A tyrosine on a loop of the bacterial toxin MazF is the landmark of the site considered here, where loops and short stretches of strand meet. The binder is a nanobody, and each variant makes one or two replacements in the running best, the most favored design up to that point. Structures and outcomes alike come from a computer model, not from an assay.

Target sequence: MKRGEIRTLQADGYASKPRPLVIVQSDAVDRFDSVITCLLTSYDSSDIDTRVRLEPSPENGLNKVSYVMTDKIVTVDRKLLGYQVGVVDDAAMANIGRQLMRVLGLL

Starting nanobody: EVQLLESGGGLVQPGGSLRLSCAASGFTFSDYRMYWVRQAPGKGPEWVSTIGDDGSSTYYADSVKGRFTISRDNSKNTLYLQMNSLRAEDTAVYYCAKLEPSDGPVGKLYRGQGTLVTVSS

Here is the predicted structure of the unmutated complex.
Amino acid sequence: MKRGEIRTLQADGYASKPRPLVIVQSDAVDRFDSVITCLLTSYDSSDIDTRVRLEPSPENGLNKVSYVMTDKIVTVDRKLLGYQVGVVDDAAMANIGRQLMRVLGLL
Amino acid sequence: EVQLLESGGGLVQPGGSLRLSCAASGFTFSDYRMYWVRQAPGKGPEWVSTIGDDGSSTYYADSVKGRFTISRDNSKNTLYLQMNSLRAEDTAVYYCAKLEPSDGPVGKLYRGQGTLVTVSS
């Protein structure tokens, strides 16, 4: 798995609504059984600068306009990651990185 | 009616190879990404691989990367999984799957009946 992958969070099959995540952990940091992610939402967050808008595309696999919630940083056990939905493009990943630094007080 | 019919499973020795097939009908196959998911006895489902609608994008679970190859033939409405260097932990029922429409940003998987792969000496 790599930074920028969109995965679902799935514990027990496919009976519930899939919950999408973006992997934001650096590929250089891979010694742990868990991975650092941000949640995605389709709720309109256009008024929240730290939430990064993604348009649906063949590469990212999204059905709807979605927002990467850099305010919802979640550590997930790798075994609980479900199917790969797609991949976020490099420009959007750079923006996500900037918003994470902002949210974490590193800018 | 959407149908996904998996075949090609069987008993194989460790280090062996199998090729799974999935015949798709009831939808426009070339419009959809396709998935392989497996479920070992007594365990939850595990995503194995994804292929984009035109076959140009492929993704693999870390546990199978380098050993398994997903492919598709849109003219035959068929999805494939070439499994090489098989290990005992690859023993599972393998399901072909597609996304169903959903309210959220991603869809749920609709899967077929599955084909059993047993890796045992």
């Amino acid at each position: 798995m790599k930074r920028g992958e969109i995965r679902t969070l799935q514990a027990d099959g496919y009976a519930s609504k899939p919950r999408p995540l973006v992997i934001v952990q650096s590929d250089a940091v891979d010694r742990f059984d868990s991975v650092i992610t941000c949640l995605l939402t389709s709720y309109d967050s256009s008024d929240i600068d730290t939430r990064v808008r993604l348009e649906p595309s063949p590469e990212n696999g999204l059905n709807k306009v979605s927002y990467v919630m850099t305010d919802k940083i979640v550590t997930v056990d790798r075994k609980l990651l479900g199917y790969q939905v797609g991949v976020v493009d490099d420009a959007a990943m750079a923006n996500i990185g900037r918003q994470l630094m902002r949210v974490l007080g590193l800018l | 009616e959407v149908q996904l019919l998996e075949s090609g499973g069987g008993l194989v020795q460790p280090g062996g190879s199998l090729r799974l097939s999935c015949a798709a009908s009831g939808f426009t196959f070339s419009d959809y990404r396709m998935y392989w998911v497996r479920q070992a006895p007594g365990k939850g489902p595990e995503w194995v691989s994804t292929i984009g609608d035109d076959g140009s994008s492929t993704y693999y679970a870390d546990s199978v990367k380098g050993r398994f190859t997903i492919s598709r033939d849109n003219s035959k409405n068929t999805l494939y999984l070439q499994m090489n260097s098989l290990r005992a932990e690859d023993t599972a029922v393998y399901y072909c799957a597609k996304l169903e429409p959903s309210d959220g940003p991603v869809g749920k998987l609709y899967r077929g009946q599955g084909t059993l792969v047993t890796v045992s000496s």

Residues are numbered sequentially along each chain, not by an antibody scheme. The target's tyrosine is Tyr83, and every replacement is in the binder.

## Variant 1: position 99

Isoleucine in place of Leu99, in CDR3, is disfavored by the calculation. The replacement keeps size and hydrophobicity but moves the branch closer to the backbone. Neither this variant nor the starting design is placed reliably on MazF, so contacts cannot explain the difference.

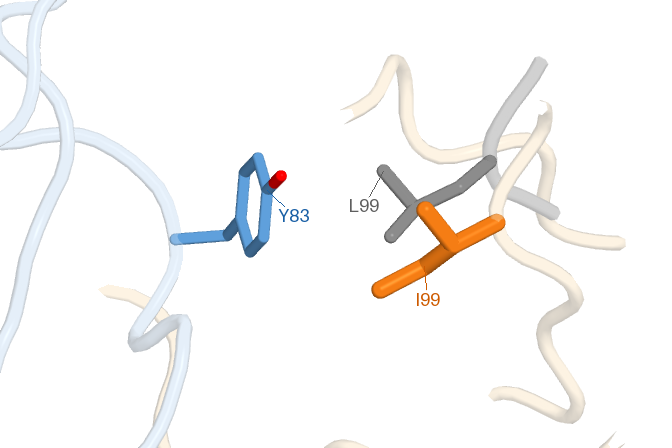
Isoleucine in place of Leu99, with the old side chain in gray, the new one in orange and target Tyr83 in blue. Each close-up shows one of several predicted models, with close polar atoms joined by dashes; the text counts only contacts that most of the models share.

## Variant 2: positions 33 and 106

Serine in place of Arg33 in CDR1, with histidine in place of Val106 in CDR3, is predicted to weaken binding. One removes a long, positively charged side chain, and the other exchanges a small hydrophobic group for a polar ring. The binding geometry stays uncertain, and either could be responsible.

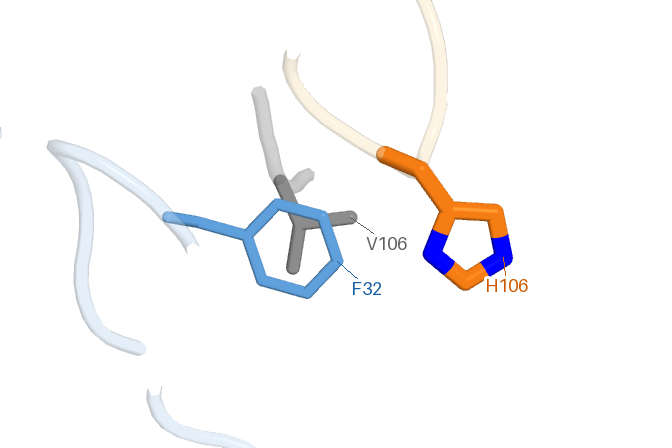
Histidine in place of Val106, with target Phe32 and the old binder laid onto the new pose.

## Variant 3: position 104

The calculation disfavors asparagine in place of Gly104, in CDR3. Glycine gives a loop unusual freedom to turn, but without a dependable model of the complex, the cause remains open.

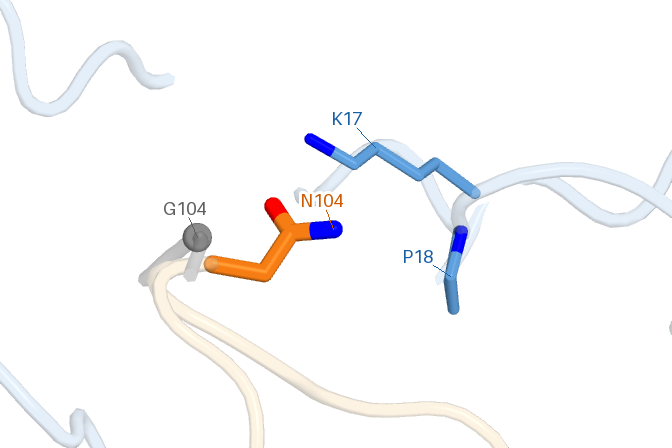
Asparagine in place of Gly104, shown with target Lys17 and Pro18.

## Variant 4: position 107

With tyrosine in place of Gly107, also in CDR3, predicted binding weakens. A large aromatic ring now stands where there was no side chain, though the model is too unsure to say what it meets.

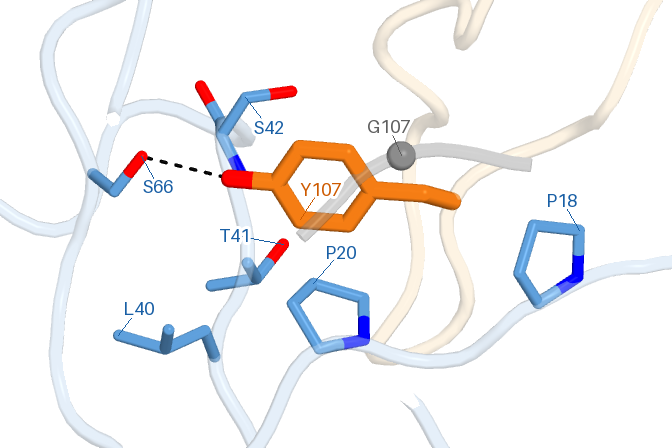
Tyrosine in place of Gly107, with target Pro18, Pro20, Leu40, Thr41, Ser42 and Ser66, and the old binder laid onto the new pose.

## Variant 5: position 107

Isoleucine in place of Gly107 is also disfavored, again with no settled placement. Since aromatic and aliphatic side chains both fare worse, the loop may need glycine's small size or flexibility here.

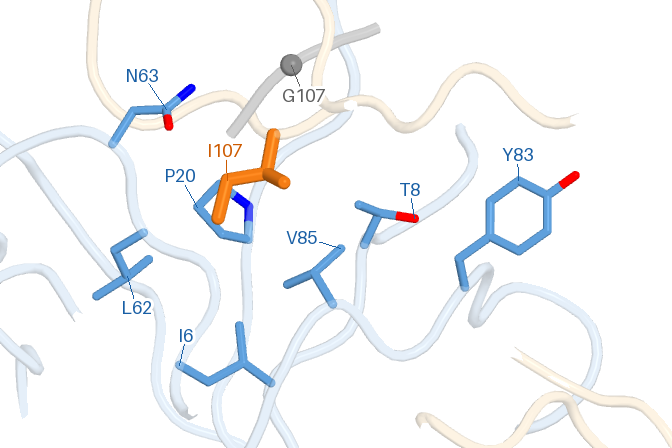
Isoleucine in place of Gly107, shown with target Ile6, Thr8, Pro20, Leu62, Asn63, Tyr83 and Val85.

## Variant 6: position 33

Histidine in place of Arg33 is predicted to weaken binding. Histidine is shorter and mostly neutral, so arginine's reach or charge may matter in CDR1, although there are no trustworthy contacts to confirm this.

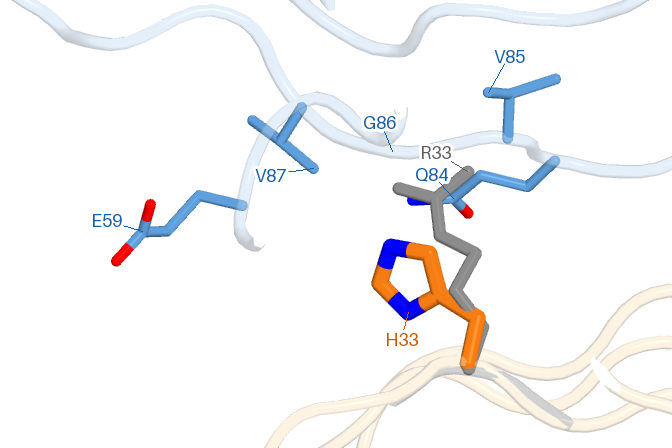
Histidine in place of Arg33, with target Glu59, Gln84, Val85, Gly86 and Val87, and the old binder laid onto the new pose.

## Variant 7: positions 107 and 109

Leucine in place of Gly107 and phenylalanine in place of Leu109 are together disfavored by the calculation. Both add bulk to CDR3, but their effects cannot be separated, and the complex remains poorly defined. The starting design is still the running best.

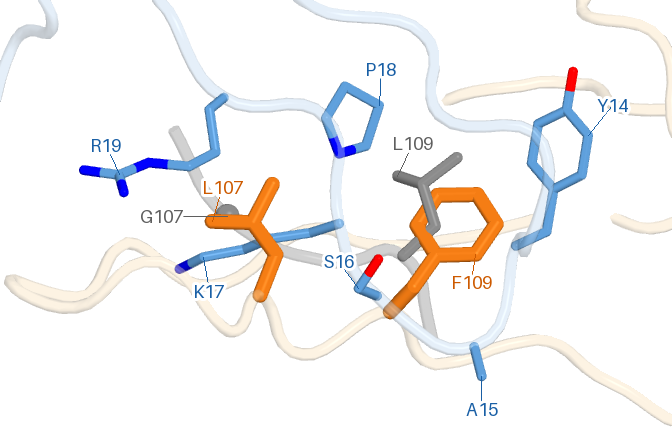
Leucine in place of Gly107 and phenylalanine in place of Leu109, with target Tyr14 through Arg19 and the old binder laid onto the new pose.

## Variant 8: position 105

Asparagine in place of Pro105, in CDR3, is predicted to strengthen binding. The nanobody now takes up a credible position on MazF. Its Asn105 rests against target Ser42 and Lys64, hydrogen bonds to Ser66, and makes a backbone-to-backbone hydrogen bond with Asn63.

Proline restricts the backbone and has no amide hydrogen to donate. Asparagine lifts both limits and adds a polar side chain, which plausibly suits this polar edge of the site. This variant becomes the running best.

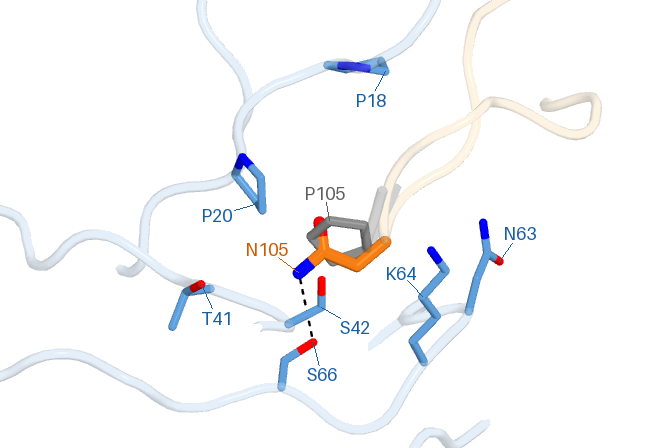
Asparagine in place of Pro105, shown with target Pro18, Pro20, Thr41, Ser42, Asn63, Lys64 and Ser66.

## Variant 9: positions 35 and 104

Phenylalanine in place of Tyr35 in CDR1, with glutamate in place of Gly104, leaves predicted binding about the same. Phe35 keeps the ring contact with target Tyr83 but, lacking a hydroxyl, gives up the hydrogen bond to the Gln84 backbone. Where Gly104 only grazes the target, Glu104 forms a salt bridge with Lys17 and bonds through its backbone to Asn63.

Elsewhere, binder Arg33 gains a hydrogen bond to the backbone of target Gly61, while binder Tyr59 and Arg111 lose contact with target Val87 and Tyr14, respectively. Gains and losses may cancel. Neither replacement is carried forward from this variant.

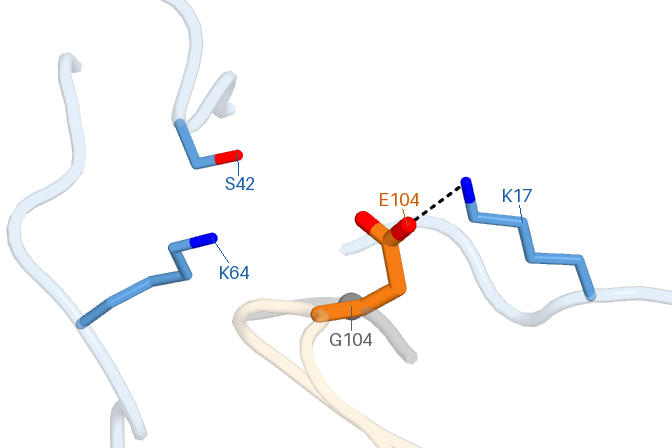
Glutamate in place of Gly104, shown with target Lys17, Ser42 and Lys64.

## Variant 10: positions 35 and 108

Phenylalanine in place of Tyr35, now with proline in place of Lys108 in CDR3, is favored by the calculation. Phe35 again lies against target Tyr83 without the bond to Gln84. Both lysine and proline at 108 only brush the target loop around Ser16 and Pro18, so any benefit from proline may come from stiffening CDR3 or removing a positive charge near target Lys17.

Binder Asp103 gains a salt bridge with that lysine, and Arg33 again bonds to target Gly61, although other contacts go, including a salt bridge between binder Asp62 and target Arg78. Neither replacement is tested alone, and both join Asn105 in the running best.

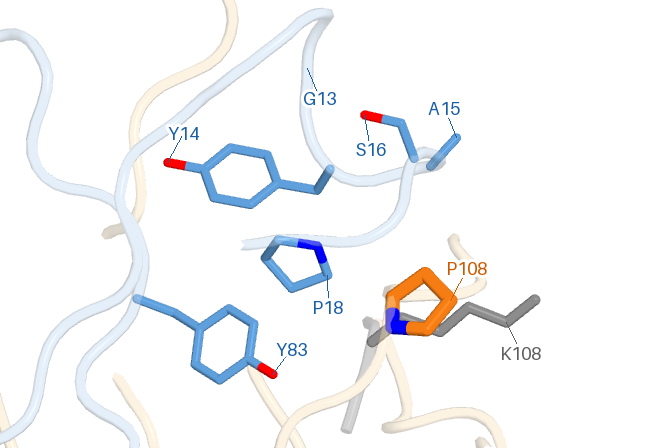
Proline in place of Lys108, shown with target Gly13, Tyr14, Ala15, Ser16, Pro18 and Tyr83.

## Variant 11: position 107

Leucine in place of Gly107 is predicted to weaken binding greatly. The backbone hydrogen bond to target Tyr83 survives, and leucine adds a contact with Asn63, but the nanobody shifts. Its Arg33 loses hydrogen bonds to the target backbone at Gly61 and Val85, and its Tyr59 leaves Gln84.

The likely reading is that there is too little room for a side chain, which fits every replacement tried at 107. One new local contact can come at the expense of the wider interface.

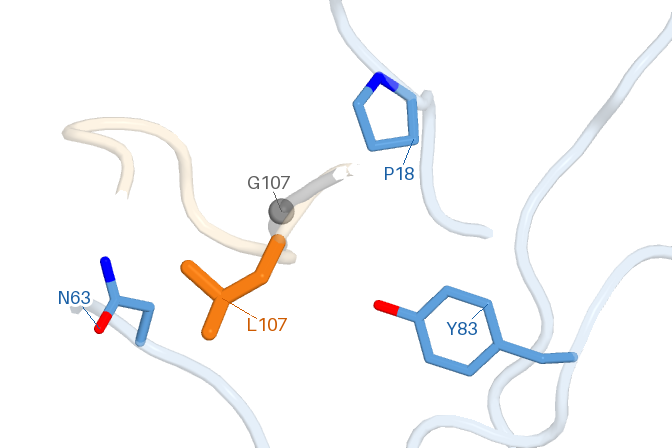
Leucine in place of Gly107, shown with target Pro18, Asn63 and Tyr83.

## Variant 12: positions 33 and 106

Tryptophan in place of Arg33, combined with tyrosine in place of Val106, is strongly disfavored. In the running best, Arg33 bonds to the backbone of target Gly61 and Val85, while Val106 nestles against Pro18, Pro20 and Val85. With both aromatic replacements, the model no longer finds a convincing placement. Tryptophan cannot reproduce arginine's spread of hydrogen bond donors, and tyrosine may be too broad for valine's space, so either could contribute.

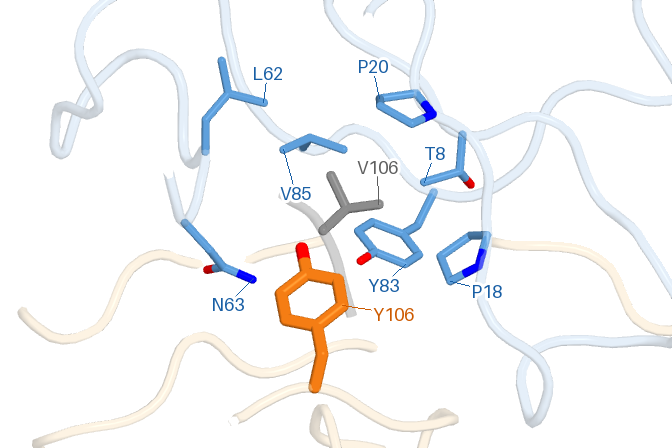
Tyrosine in place of Val106, with target Thr8, Pro18, Pro20, Leu62, Asn63, Tyr83 and Val85, and the variant laid onto the earlier design's pose.

## Variant 13: positions 35 and 59

With tyrosine in place of Phe35 and asparagine in place of Tyr59 in CDR2, predicted binding weakens sharply. Tyr35 recovers its hydrogen bond to the backbone of target Gln84, while position 59 trades its packing against Gln84 for a hydrogen bond to Glu5. Binder Arg33 loses its bonds to target Gly61 and Val85, and Asn105 gains a bond to Ser42 but parts from Lys64.

The new hydrogen bonds apparently do not make up for the lost ring contact and arginine bonds, though each replacement's share is unknown.

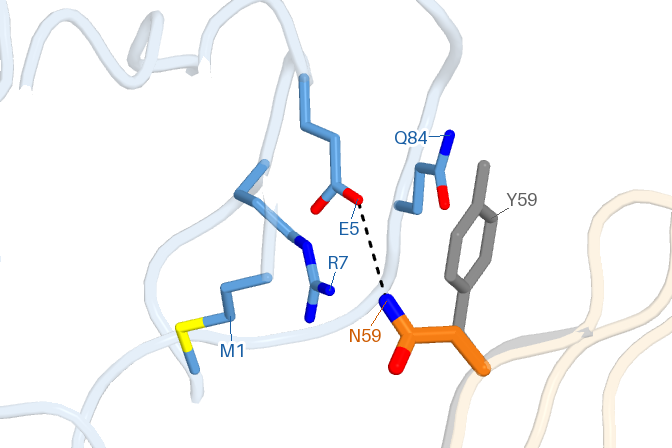
Asparagine in place of Tyr59, with target Met1, Glu5, Arg7 and Gln84, and the old binder laid onto the new pose.

## Variant 14: positions 104 and 109

Aspartate in place of Gly104 and valine in place of Leu109 are heavily disfavored as a pair. In the running best, the Gly104 backbone bonds to target Asn63, and Leu109 lies against Tyr14 and Tyr83. The variant has no reliable placement to compare. Valine may be too short to reach those rings, or aspartate may disturb the turn. Negative charge alone is an unlikely cause, since glutamate at 104 is tolerated in variant 9.

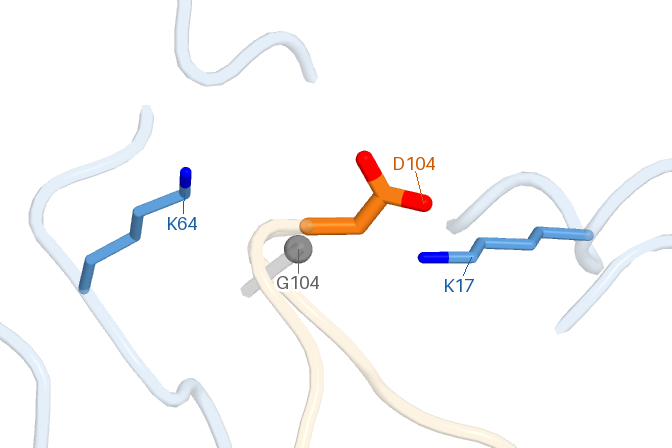
Aspartate in place of Gly104, shown with target Lys17 and Lys64.

## Variant 15: positions 106 and 108

Tyrosine in place of Val106, with phenylalanine in place of Pro108, is predicted to weaken binding by a wide margin. Valine's hydrophobic packing and proline's light touch on the target give way to an uncertain complex. Tyrosine at 106 is common to this variant and variant 12, which casts suspicion on it, but losing proline's constraint on the loop could also matter.

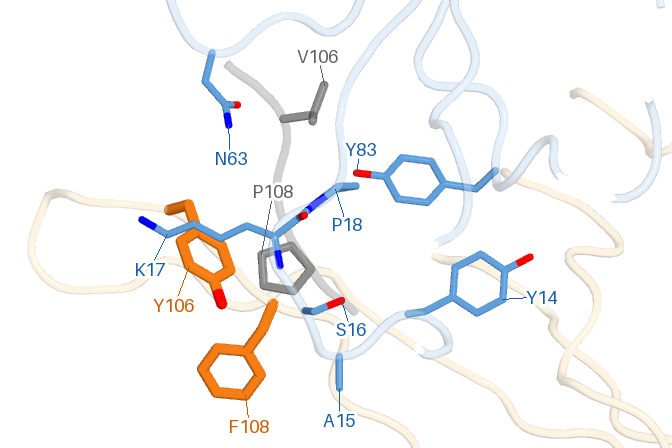
Tyrosine in place of Val106 and phenylalanine in place of Pro108, with target Tyr14 through Pro18, Asn63 and Tyr83, and the variant laid onto the earlier design's pose.

## Variant 16: positions 104 and 106

Glutamate in place of Gly104, with methionine in place of Val106, is favored by the calculation. Met106 keeps valine's contacts with target Pro20 and Val85, leaves Pro18, and extends to Ile6, Arg7, Thr8 and Tyr83. Its flexible, unbranched chain may follow this surface in a way that a rigid ring cannot. Binder Arg33 and Phe35 also settle against target Val85.

Glu104 lacks glycine's backbone bond to target Asn63 but takes over the Lys17 salt bridge from binder Asp103. Because that bridge is exchanged, wider packing is a plausible source of the gain, though no variant isolates methionine. Both replacements are kept.

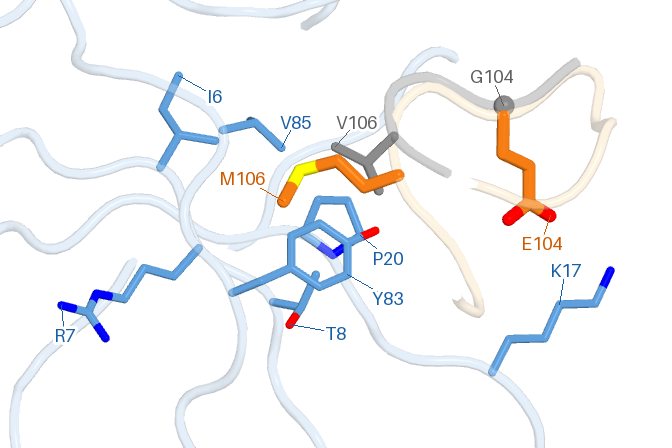
Methionine in place of Val106 and glutamate in place of Gly104, shown with target Ile6, Arg7, Thr8, Lys17, Pro20, Tyr83 and Val85.

## What the predictions favor

The best design overall is variant 16, which carries Phe35, Glu104, Asn105, Met106 and Pro108. The calculation favors it greatly over the start, with moderate confidence in the modelled interface.

Final nanobody: EVQLLESGGGLVQPGGSLRLSCAASGFTFSDYRMFWVRQAPGKGPEWVSTIGDDGSSTYYADSVKGRFTISRDNSKNTLYLQMNSLRAEDTAVYYCAKLEPSDENMGPLYRGQGTLVTVSS

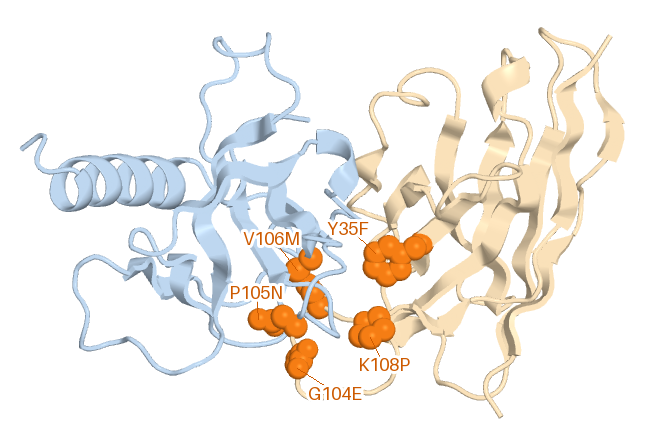
The whole final complex, with MazF in pale blue, the nanobody in pale orange and the side chains that differ from the start as orange spheres.

The predictions favor a binder that surrounds target Tyr83 with aromatic and aliphatic side chains, here Phe35, framework Trp47, Leu99, Met106 and Leu109. Next to this cluster, an aromatic ring at binder position 59 covers target Gln84 through Gly86, and a long hydrogen bond donor, Arg33, reaches the Gly61 backbone.

In CDR3, they favor asparagine at 105 for hydrogen bonds to target Asn63, Lys64 and Ser66, the only improvement traced to a single replacement. The favored combinations also supply an acidic side chain near target Lys17, a flexible hydrophobic one at 106 and proline at 108.

The clearest thing to avoid is a bulky side chain in place of Gly107. Variants that replace Arg33, Tyr59, Leu99 or Leu109, or put tyrosine at 106, are also disfavored, although that evidence comes from paired replacements or uncertain structures.